Q: The target is an antitoxin SocA-like Panacea domain-containing protein from the TACK group, possibly a single domain of it: MKNVMVRRIFKVFIRRRETVEASDRLRVLASFIRFLEESLNYKFNVNREFEKRFLLQKYVFLARLFGLDMGYRFSLYLYGPYSSELADDYYEVAKKRGLALTPLPNTFEREGFINLVKDKDSTWLEIASSIILVKERYPNLSGEEAYNVLRFSKPWLSKELFDEVYYVLEGKRVIG

The starting nanobody, numbered sequentially along its chain, is: EVQLVESGGGLVQAGGSLRLSCVASGITLSGFQEAWYRQPPGNERDWVATIRFSSTYYADSVKGRFTVSRDNAKNTLYLQMNSLEPEDTATYYCWDGLRKIWGQGTLVTVSS

The two are predicted to dock like this:
């Protein structure tokens, strides 16, 4: 009886460690934002600059590929992957001065993430994250089929620009 | 009330130039994504140009002749149209991607 209860509590406790709780998620998000500021030319300012909110959505989405998954659900929106849960959380981070930072998980492959996103503009990151989300949902799509899916909502997306991004993602083995 | 109002259309001879303006009121143009579209008589609305943050994109048919730009101080989107051709005849619309709203359009007629 006592061992079964301990094992049930331990099993629940282990499951909680695999699933970031809301309060823990805010601290992890705050720590990730600091990592972005220290490692990239990123300034956290979600209240006054739309581009900063846009970039954070893409960075959090892409970090999943490198072992940092905070559990946000993303949908393919007109402007690439978007999570309203993340939006709620980054406004909370902006409000809460002095959140206790926590080390990012050892599973987070920091150098791989930086290598992918460094020196990439907002448009590149939208295209890349959109390709990744489409390929996650439809793993057997060819590059040409993925392009046709994306161009439907993105008339400005040329084949040349798409292929440039797609080639980089293949070379870094984040798709395919 | 949130509005986009285009102006600057008119009649121009082939080879001429026009500058279209789109003034936003009730919103501030975000710099995220704004665009120009055009609807030739009897046809569907076609994409012309997009400005996204600091980058611009053009349909092949206008590349090199048209320039999209934004003036944040005036809350205004522009389309500079040079070397106009009769095939450029259309009603031109501006579009704000963040709010997903359209202007009412301004007619451009290019005569030969």
């Amino acid at each position: 009886m006592k061992n079964v209860m301990v094992r049930r509590i331990f099993k629940v406790f282990i499951r909680r460690r695999e699933t970031v709780e809301a309060s823990d998620r805010l601290r992890v998000l705050a720590s990730f934002i600091r990592f972005l500021e220290e490692s990239l030319n990123y300034k956290f300012n979600v209240n006054r600059e739309f581009e900063k909110r846009f970039l954070l959505q893409k960075y959090v989405f892409l970090a999943r590929l490198f072992g940092l998954d905070m559990g946000y659900r993303f949908s393919l929106y007109l402007y690439g992957p978007y999570s309203s849960e993340l939006a709620d959380d980054y406004y909370e981070v902006a409000k809460k001065r002095g959140l206790a930072l926590t080390p990012l998980p050892n599973t987070f492959e920091r150098e791989g993430f930086i290598n992918l996103v460094k020196d990439k503009d907002s448009t590149w990151l939208e295209i890349a994250s959109s390709i990744i989300l489409v390929k996650e949902r439809y793993p057997n799509l060819s590059g040409e089929e993925a392009y046709n899916v994306l161009r439907f909502s993105k008339p400005w997306l040329s084949k040349e620009l798409f292929d440039e991004v797609y080639y980089v993602l293949e070379g870094k083995r984040v798709i395919g | 009330e949130v509005q986009l109002v285009e102006s600057g259309g008119g009649l121009v001879q082939a080879g001429g130039s026009l500058r279209l303006s789109c003034v936003a009121s009730g919103i501030t143009l975000s710099g995220f994504q704004e665009a120009w579209y055009r609807q030739p008589p009897g046809n569907e609305r076609d994409w012309v140009a997009t400005i996204r943050f600091s980058s611009t994109y053009y349909a092949d048919s206008v590349k090199g002749r048209f320039t999209v730009s934004r003036d944040n101080a005036k809350n205004t989107l522009y389309l500079q149209m040079n070397s106009l051709e009769p095939e450029d005849t259309a009603t031109y619309y501006c579009w704000d991607g963040l709010r997903k709203i359209w202007g009412q359009g301004t007619l451009v007629t290019v005569s030969s």

A: All structures and binding effects here are computed estimates, untested by experiment.

Q: Is it correct to say that the Q33Y+R52W+L98W variant is predicted to outperform the starting design, our first reference?

A: Incorrect; it is predicted to underperform badly, and no reliable complex emerges. In the reference, the binder's Arg52 (CDR2) forms a salt bridge with the target's Glu126, hydrogen-bonds to Thr123 and lies against Trp156. Tryptophan cannot supply that charge, a plausible cost. But Gln33 (CDR1), which grazes the target's Tyr79 and Trp156, and Leu98 (CDR3), which rests on its Phe50, also grow, so the cause is uncertain.

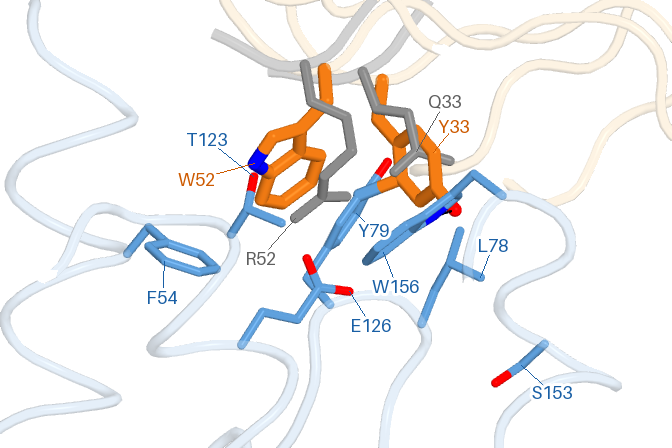
R52W and Q33Y near the target's Tyr79, Glu126 and Trp156, with old side chains gray, new ones orange and target residues blue. In every panel, a dashed line is a polar contact in that particular model; some don't hold up in repeat predictions, and the text doesn't count them.

Q: What's the predicted binding outcome of Q33L+Y57V+G97L?

A: A large reduction, again without a trustworthy pose. The binder's Tyr57 (CDR2) normally leans on the target's Trp156, and the backbone of Gly97 (CDR3) hydrogen-bonds to its Tyr79. Valine may reach too little, or leucine may crowd the glycine's place; the three substitutions can't be separated.

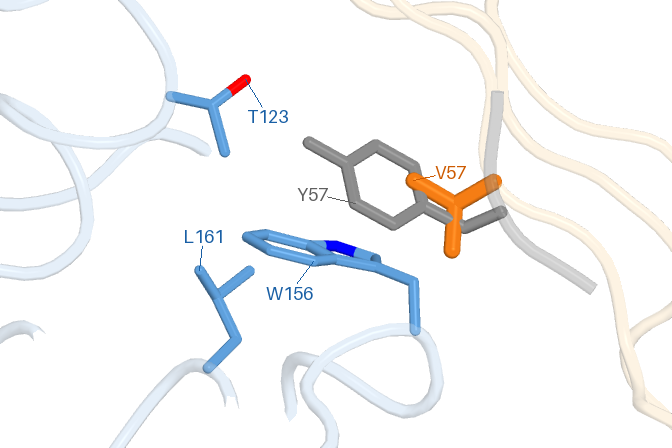
Y57V beside the target's Thr123, Trp156 and Leu161.

Q: Is R52H+S55E+L98V expected to favour binding or disfavour it?

A: Disfavour it. The binder's His52 hydrogen-bonds to the target's Thr123 and Glu126 but gives up the salt bridge and the Trp156 contact. Glu55 (CDR2) bonds to Thr123, yet puts a negative charge beside the target's Asp121, which serine only brushed. Val98 holds the target's Phe50 and adds a backbone bond to Tyr79, while the binder's Phe53 slips off Phe50. Poorer charge matching is a likely contributor.

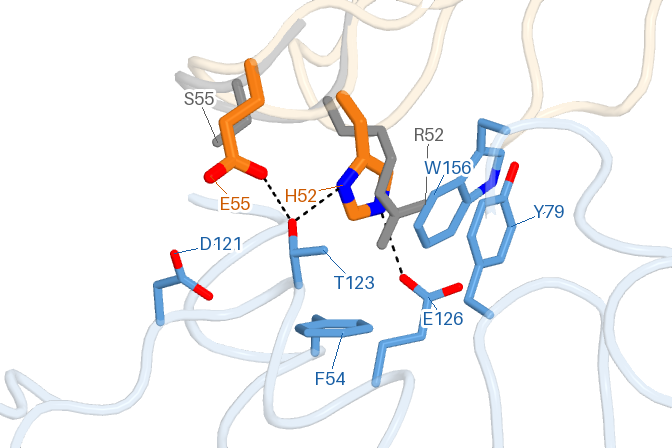
R52H and S55E with the target's Asp121, Thr123, Glu126 and Trp156.

Q: Tell me plainly whether Y57L+G97P helps or harms predicted binding.

A: Harms. The binder's Leu57 still meets the target's Trp156, but Pro97 loses the backbone bond to Tyr79. Nearby, the binder's Trp95 and Leu98 leave the target's Leu78 and Phe50. Proline restricts the backbone and has no amide hydrogen, so it may disturb CDR3.

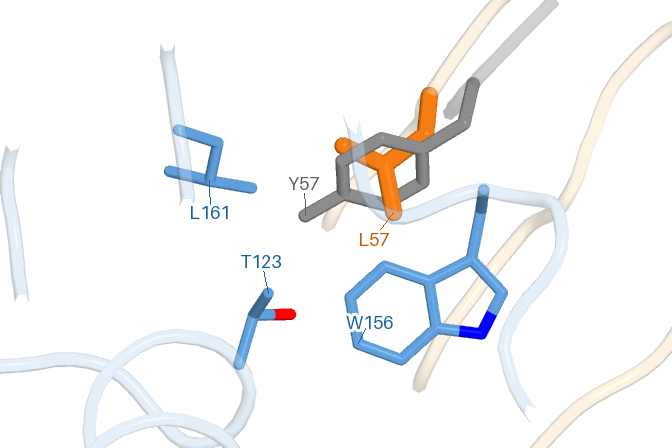
Y57L near the target's Thr123, Trp156 and Leu161.

Q: Does Q33Y+L98P make the binder stick better in the model?

A: No, predicted binding gets worse. The binder's Tyr33 lies against the target's Leu78, Tyr79 and Trp156, more contact than glutamine made. Pro98, however, abandons the target's Phe50 and only skims Tyr79. That lost hydrophobic contact may outweigh any gain.

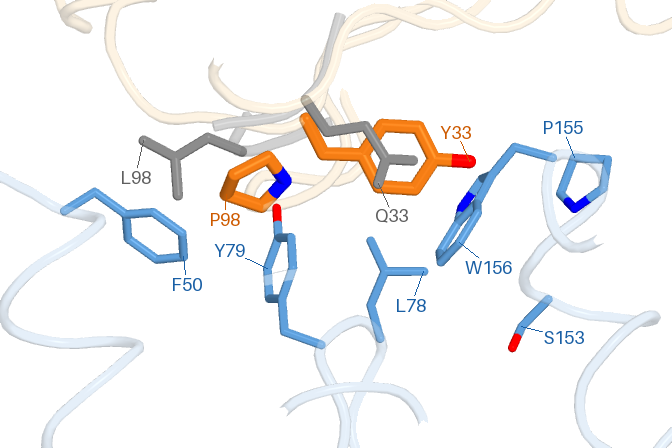
Q33Y and L98P among the target's Phe50, Leu78, Tyr79 and Trp156.

Q: Claim: the W95V variant is a better predicted binder than the reference. Agree or disagree?

A: Disagree; it is predicted to bind worse. The binder's Trp95, in CDR3, rests against the target's Leu78, whereas valine makes no lasting contact. This lone substitution suggests that the large ring matters, for reach or for supporting the loop.

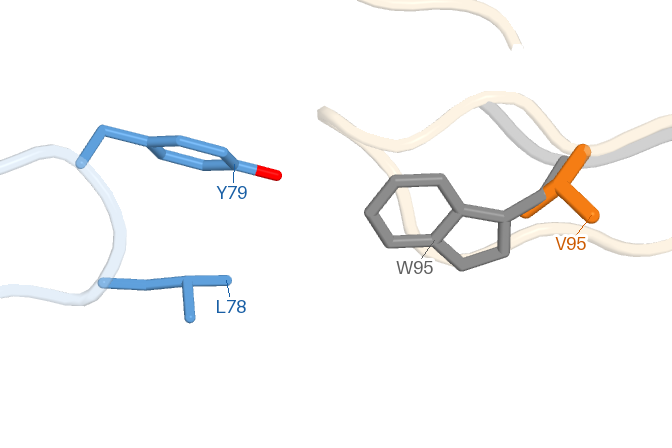
W95V beside the target's Leu78 and Tyr79.

Q: Would it be correct to expect F32M+F53Y+S55G to outperform the reference?

A: Incorrect; it underperforms in the prediction. The binder's Phe32 (CDR1) sits against the target's Phe50, Phe54 and Tyr79, and methionine misses Phe54. Phe53 (CDR2) touches the target's Phe50, Glu51, Phe54 and Ser122; tyrosine retains only Ser122 and hydrogen-bonds to Glu126. Gly55 makes no stable contact. The binder's Ser54 replaces Arg52 in bonding to Thr123, and its Gly97 and Leu98 contacts vanish. New polar bonds seem poor compensation for aromatic packing.

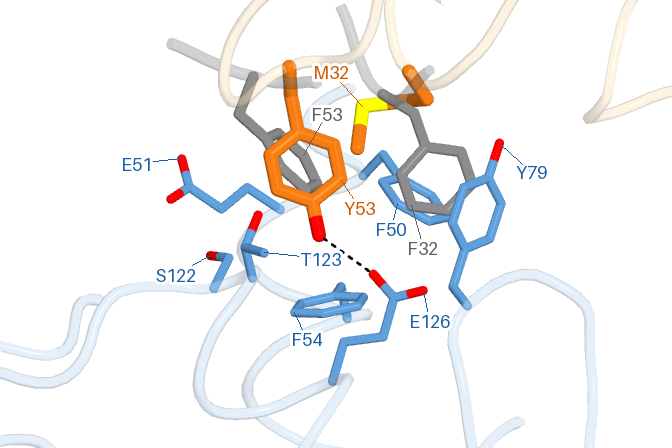
F53Y and F32M with the target's Phe50, Phe54, Tyr79 and Glu126.

Q: What does the model give for F32K+F53H?

A: A large reduction in predicted binding, with no dependable pose. Both binder phenylalanines normally meet the target's Phe50 and Phe54, and charged lysine and polar histidine probably suit that greasy surface poorly.

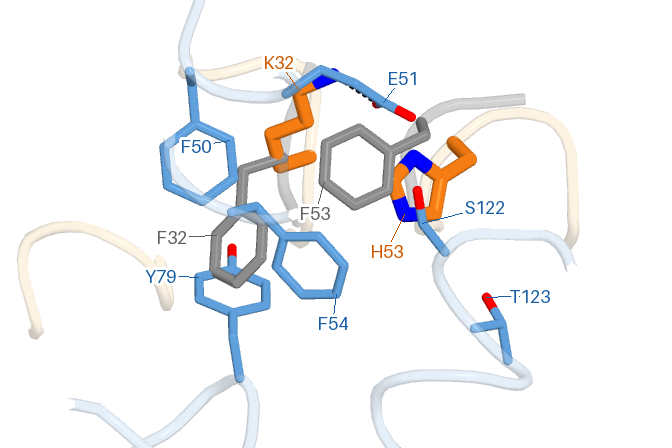
F53H and F32K near the target's Phe50, Phe54 and Tyr79.

Q: Does F32L+Q33H+R52I favour or disfavour predicted binding?

A: Strongly disfavours it, and the binder can't be placed with confidence. Leucine removes the binder's ring at 32, and isoleucine at 52 cannot bond to the target's Thr123 or Glu126. Either could matter, as could His33.

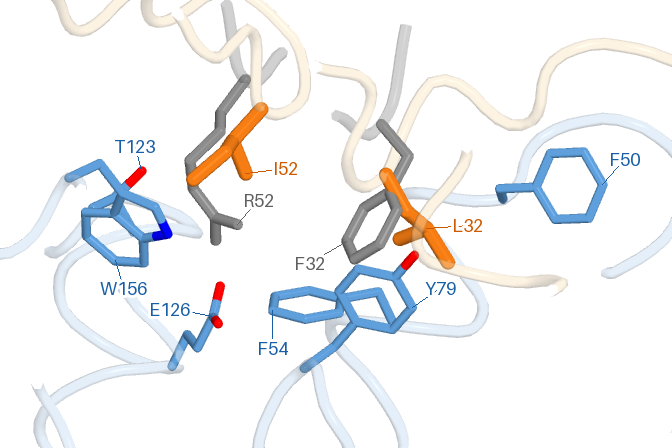
R52I and F32L with the target's Phe54, Thr123 and Glu126.

Q: Plainly, is F32I+G97Y expected to help or harm?

A: Harm, by a lot. The binder's Ile32 keeps the target's Phe50 and Tyr79 but not Phe54. Tyr97 takes over the target's Leu78 from Trp95, and the backbone bond to Tyr79 passes to the binder's Leu98. The missing ring and rearranged CDR3 may both contribute.

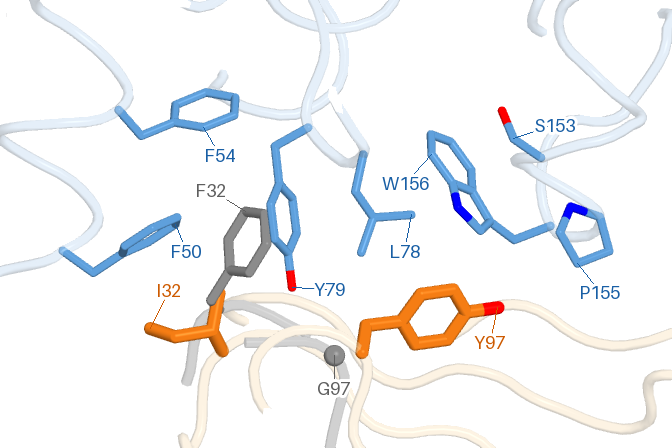
F32I and G97Y among the target's Phe50, Phe54, Leu78 and Tyr79.

Q: Is S30V+Q33E+T56I predicted to make the binder stick better?

A: Yes, it improves predicted binding and becomes the reference. In CDR1, the binder's Val30 reaches the target's Phe50, which serine did not, and Glu33 settles against Tyr79, which glutamine only grazed. Position 56 (CDR2) has no stable contact before or after. Fuller coverage of the aromatic patch may explain the gain, though no substitution is isolated.

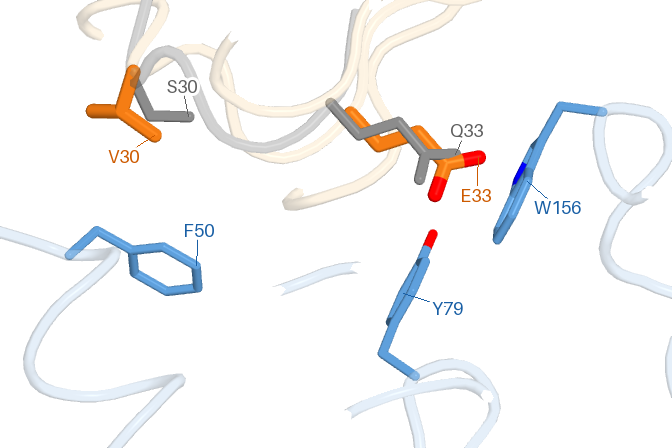
Q33E and S30V beside the target's Phe50, Tyr79 and Trp156.

Q: Claim: adding G31W+S55R gives a better binder in the model. Agree or disagree?

A: Disagree; it's predicted to be about equal, so neither is kept. The binder's Arg55 forms a salt bridge with the target's Asp121 and lies along Thr123. Trp31 (CDR1), like the glycine before it, makes no lasting contact. The contacts don't explain why the new charge pair yields no net gain.

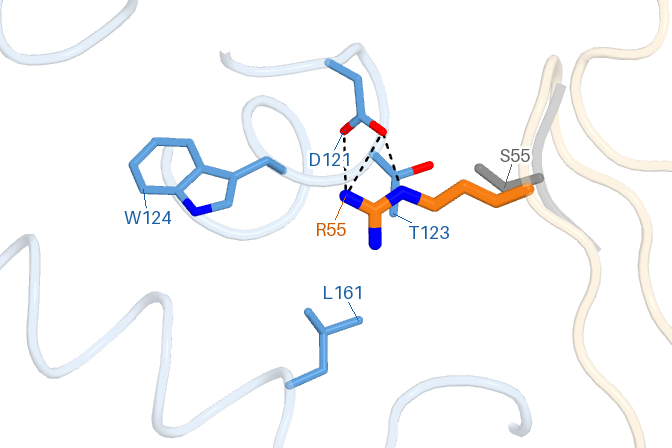
S55R near the target's Asp121 and Thr123.

Q: Is it correct that F32G+R52N outperforms the reference in predicted binding?

A: Incorrect; it falls far short, and the modelled pose moves. The binder's Gly32 only skims the target's Phe50 and Tyr79. Asn52 hydrogen-bonds to Thr123 and Glu126 but lacks the salt bridge and the Trp156 contact, and the binder's Gly97 loses its backbone bond. Hydrogen bonds alone seem unable to replace both large side chains.

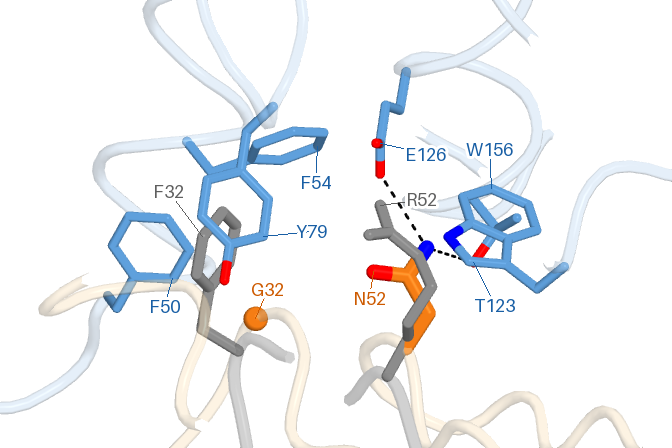
R52N and F32G with the target's Phe50, Tyr79, Thr123 and Glu126.

Q: What's the computed binding outcome of Y57F+L98W?

A: No meaningful shift, so the reference stands. The binder's Phe57 keeps the target's Trp156 and adds Thr123 and Leu161, while Trp98 rests on Phe50 as leucine did. The substitutions may each do little, or they may cancel.

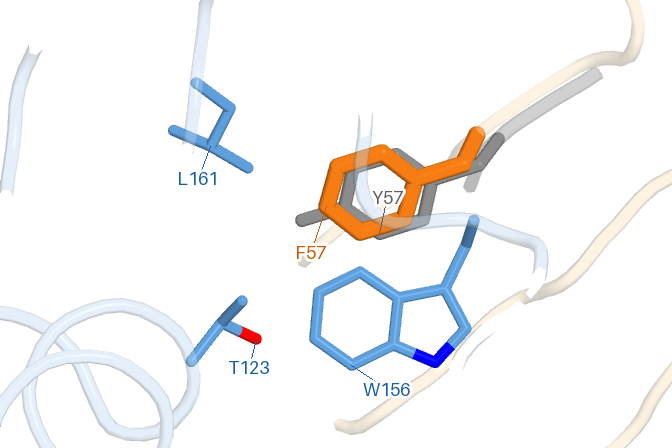
Y57F beside the target's Thr123, Trp156 and Leu161.

Q: Do the predictions have S55R+Y57L favouring or disfavouring binding?

A: Favouring it, and both carry forward into the new reference. The binder's Arg55 again pairs with the target's Asp121 and touches Thr123. Leu57 holds Trp156, although the binder's Thr50 (CDR2) loses its contact there. The salt bridge is a plausible source of the gain, but it brought none alongside G31W, so context seems to matter.

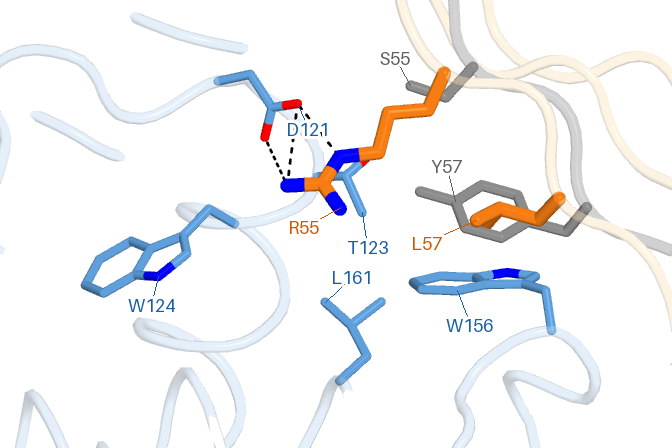
S55R and Y57L with the target's Asp121, Thr123 and Trp156.

Q: Tell me plainly whether L57F helps or harms in the model.

A: Helps, making this the reference. The binder's Phe57 spans the target's Trp156 and Leu161, where leucine reached only Trp156, and the binder's Thr50 regains Trp156. With nothing else changed, the predicted gain belongs to phenylalanine, probably because it fills this hydrophobic spot more fully.

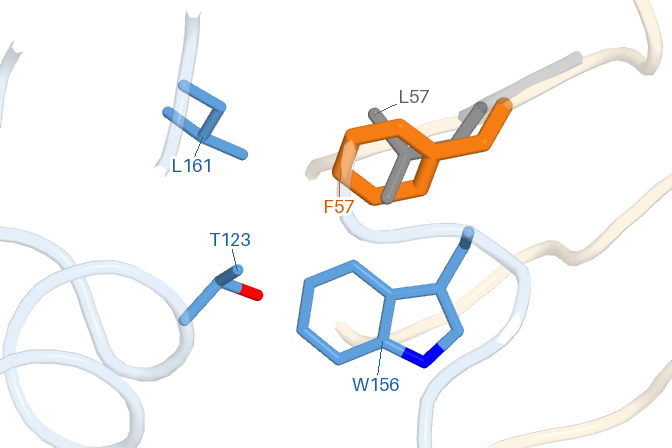
L57F near the target's Trp156 and Leu161.

Q: Should I expect R55Y to make the binder stick better?

A: No, predicted binding becomes much worse. The binder's Tyr55 touches and hydrogen-bonds to the target's Asp121, but the salt bridge and the Thr123 contact are gone. This single substitution suggests that a flexible, positive side chain suits the site far better than a neutral ring.

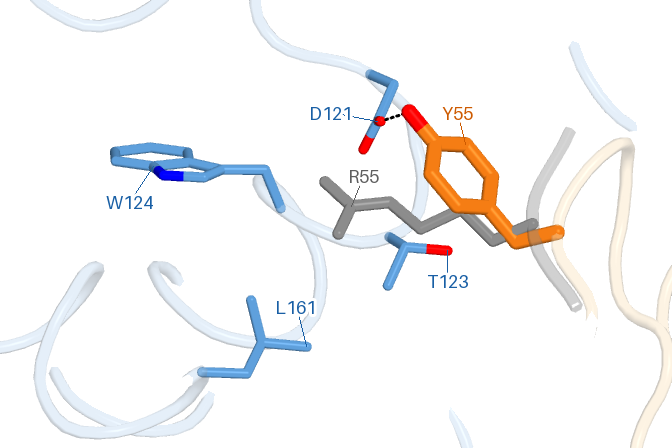
R55Y beside the target's Asp121 and Thr123.

Q: Claim: F32V+F57Y is predicted to bind better than the reference. Agree or disagree?

A: Disagree; it is predicted to bind far worse. The binder's Tyr57 keeps the target's Trp156 and Leu161, but Val32 loses Phe54. This comes despite new hydrogen bonds from the binder's Glu33 to Tyr79 and Trp156, and from its Leu98 backbone to Tyr79. The lost ring at 32 is the likelier cause, though the added hydroxyl at 57 isn't ruled out.

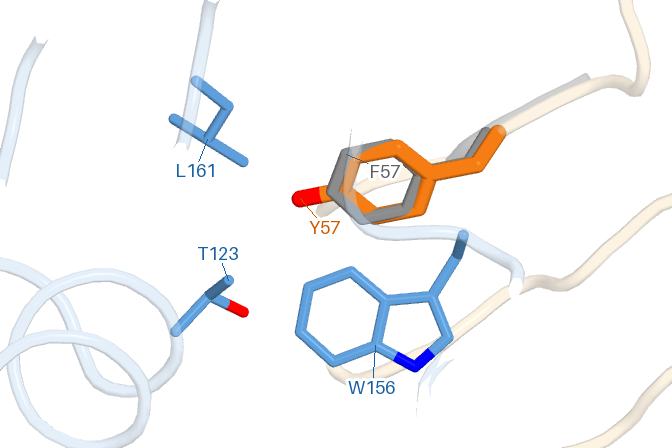
F57Y with the target's Thr123, Trp156 and Leu161.

Q: Which design comes out best overall?

A: The one carrying S30V+Q33E+S55R+T56I+Y57F, which has a confidently modelled interface and is predicted to bind far better than the start: EVQLVESGGGLVQAGGSLRLSCVASGITLVGFEEAWYRQPPGNERDWVATIRFSRIFYADSVKGRFTVSRDNAKNTLYLQMNSLEPEDTATYYCWDGLRKIWGQGTLVTVSS

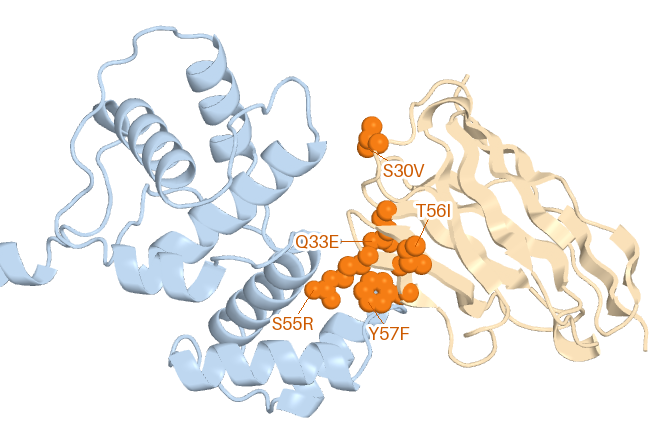
The final complex, with the target pale blue, the binder pale orange and side chains that differ from the start as orange spheres.

Q: What does this target want from a binder?

A: The predictions favour aromatic packing supported by matched charges. The binder's Phe32 and Phe53 cover the target's Phe50 and Phe54, with Leu98 adding to Phe50. The target's Tyr79 meets the binder's Phe32, Glu33 and Gly97 backbone. Its Trp156 gathers the binder's framework Trp47, Thr50, Arg52 and Phe57, where phenylalanine does better than leucine and also reaches Leu161. Arginines at binder positions 52 and 55 pair with the target's Glu126 and Asp121.

The predictions argue against an acid or a tyrosine at binder position 55, proline in CDR3, and shrinking Trp95, although its Leu78 contact isn't evident in the final model. Every variant that replaces Phe32, Arg52, Phe53 or Gly97 fares worse, always alongside other substitutions, so keeping them is the cautious choice. Extra hydrogen bonds don't appear to make up for lost aromatic contacts or salt bridges.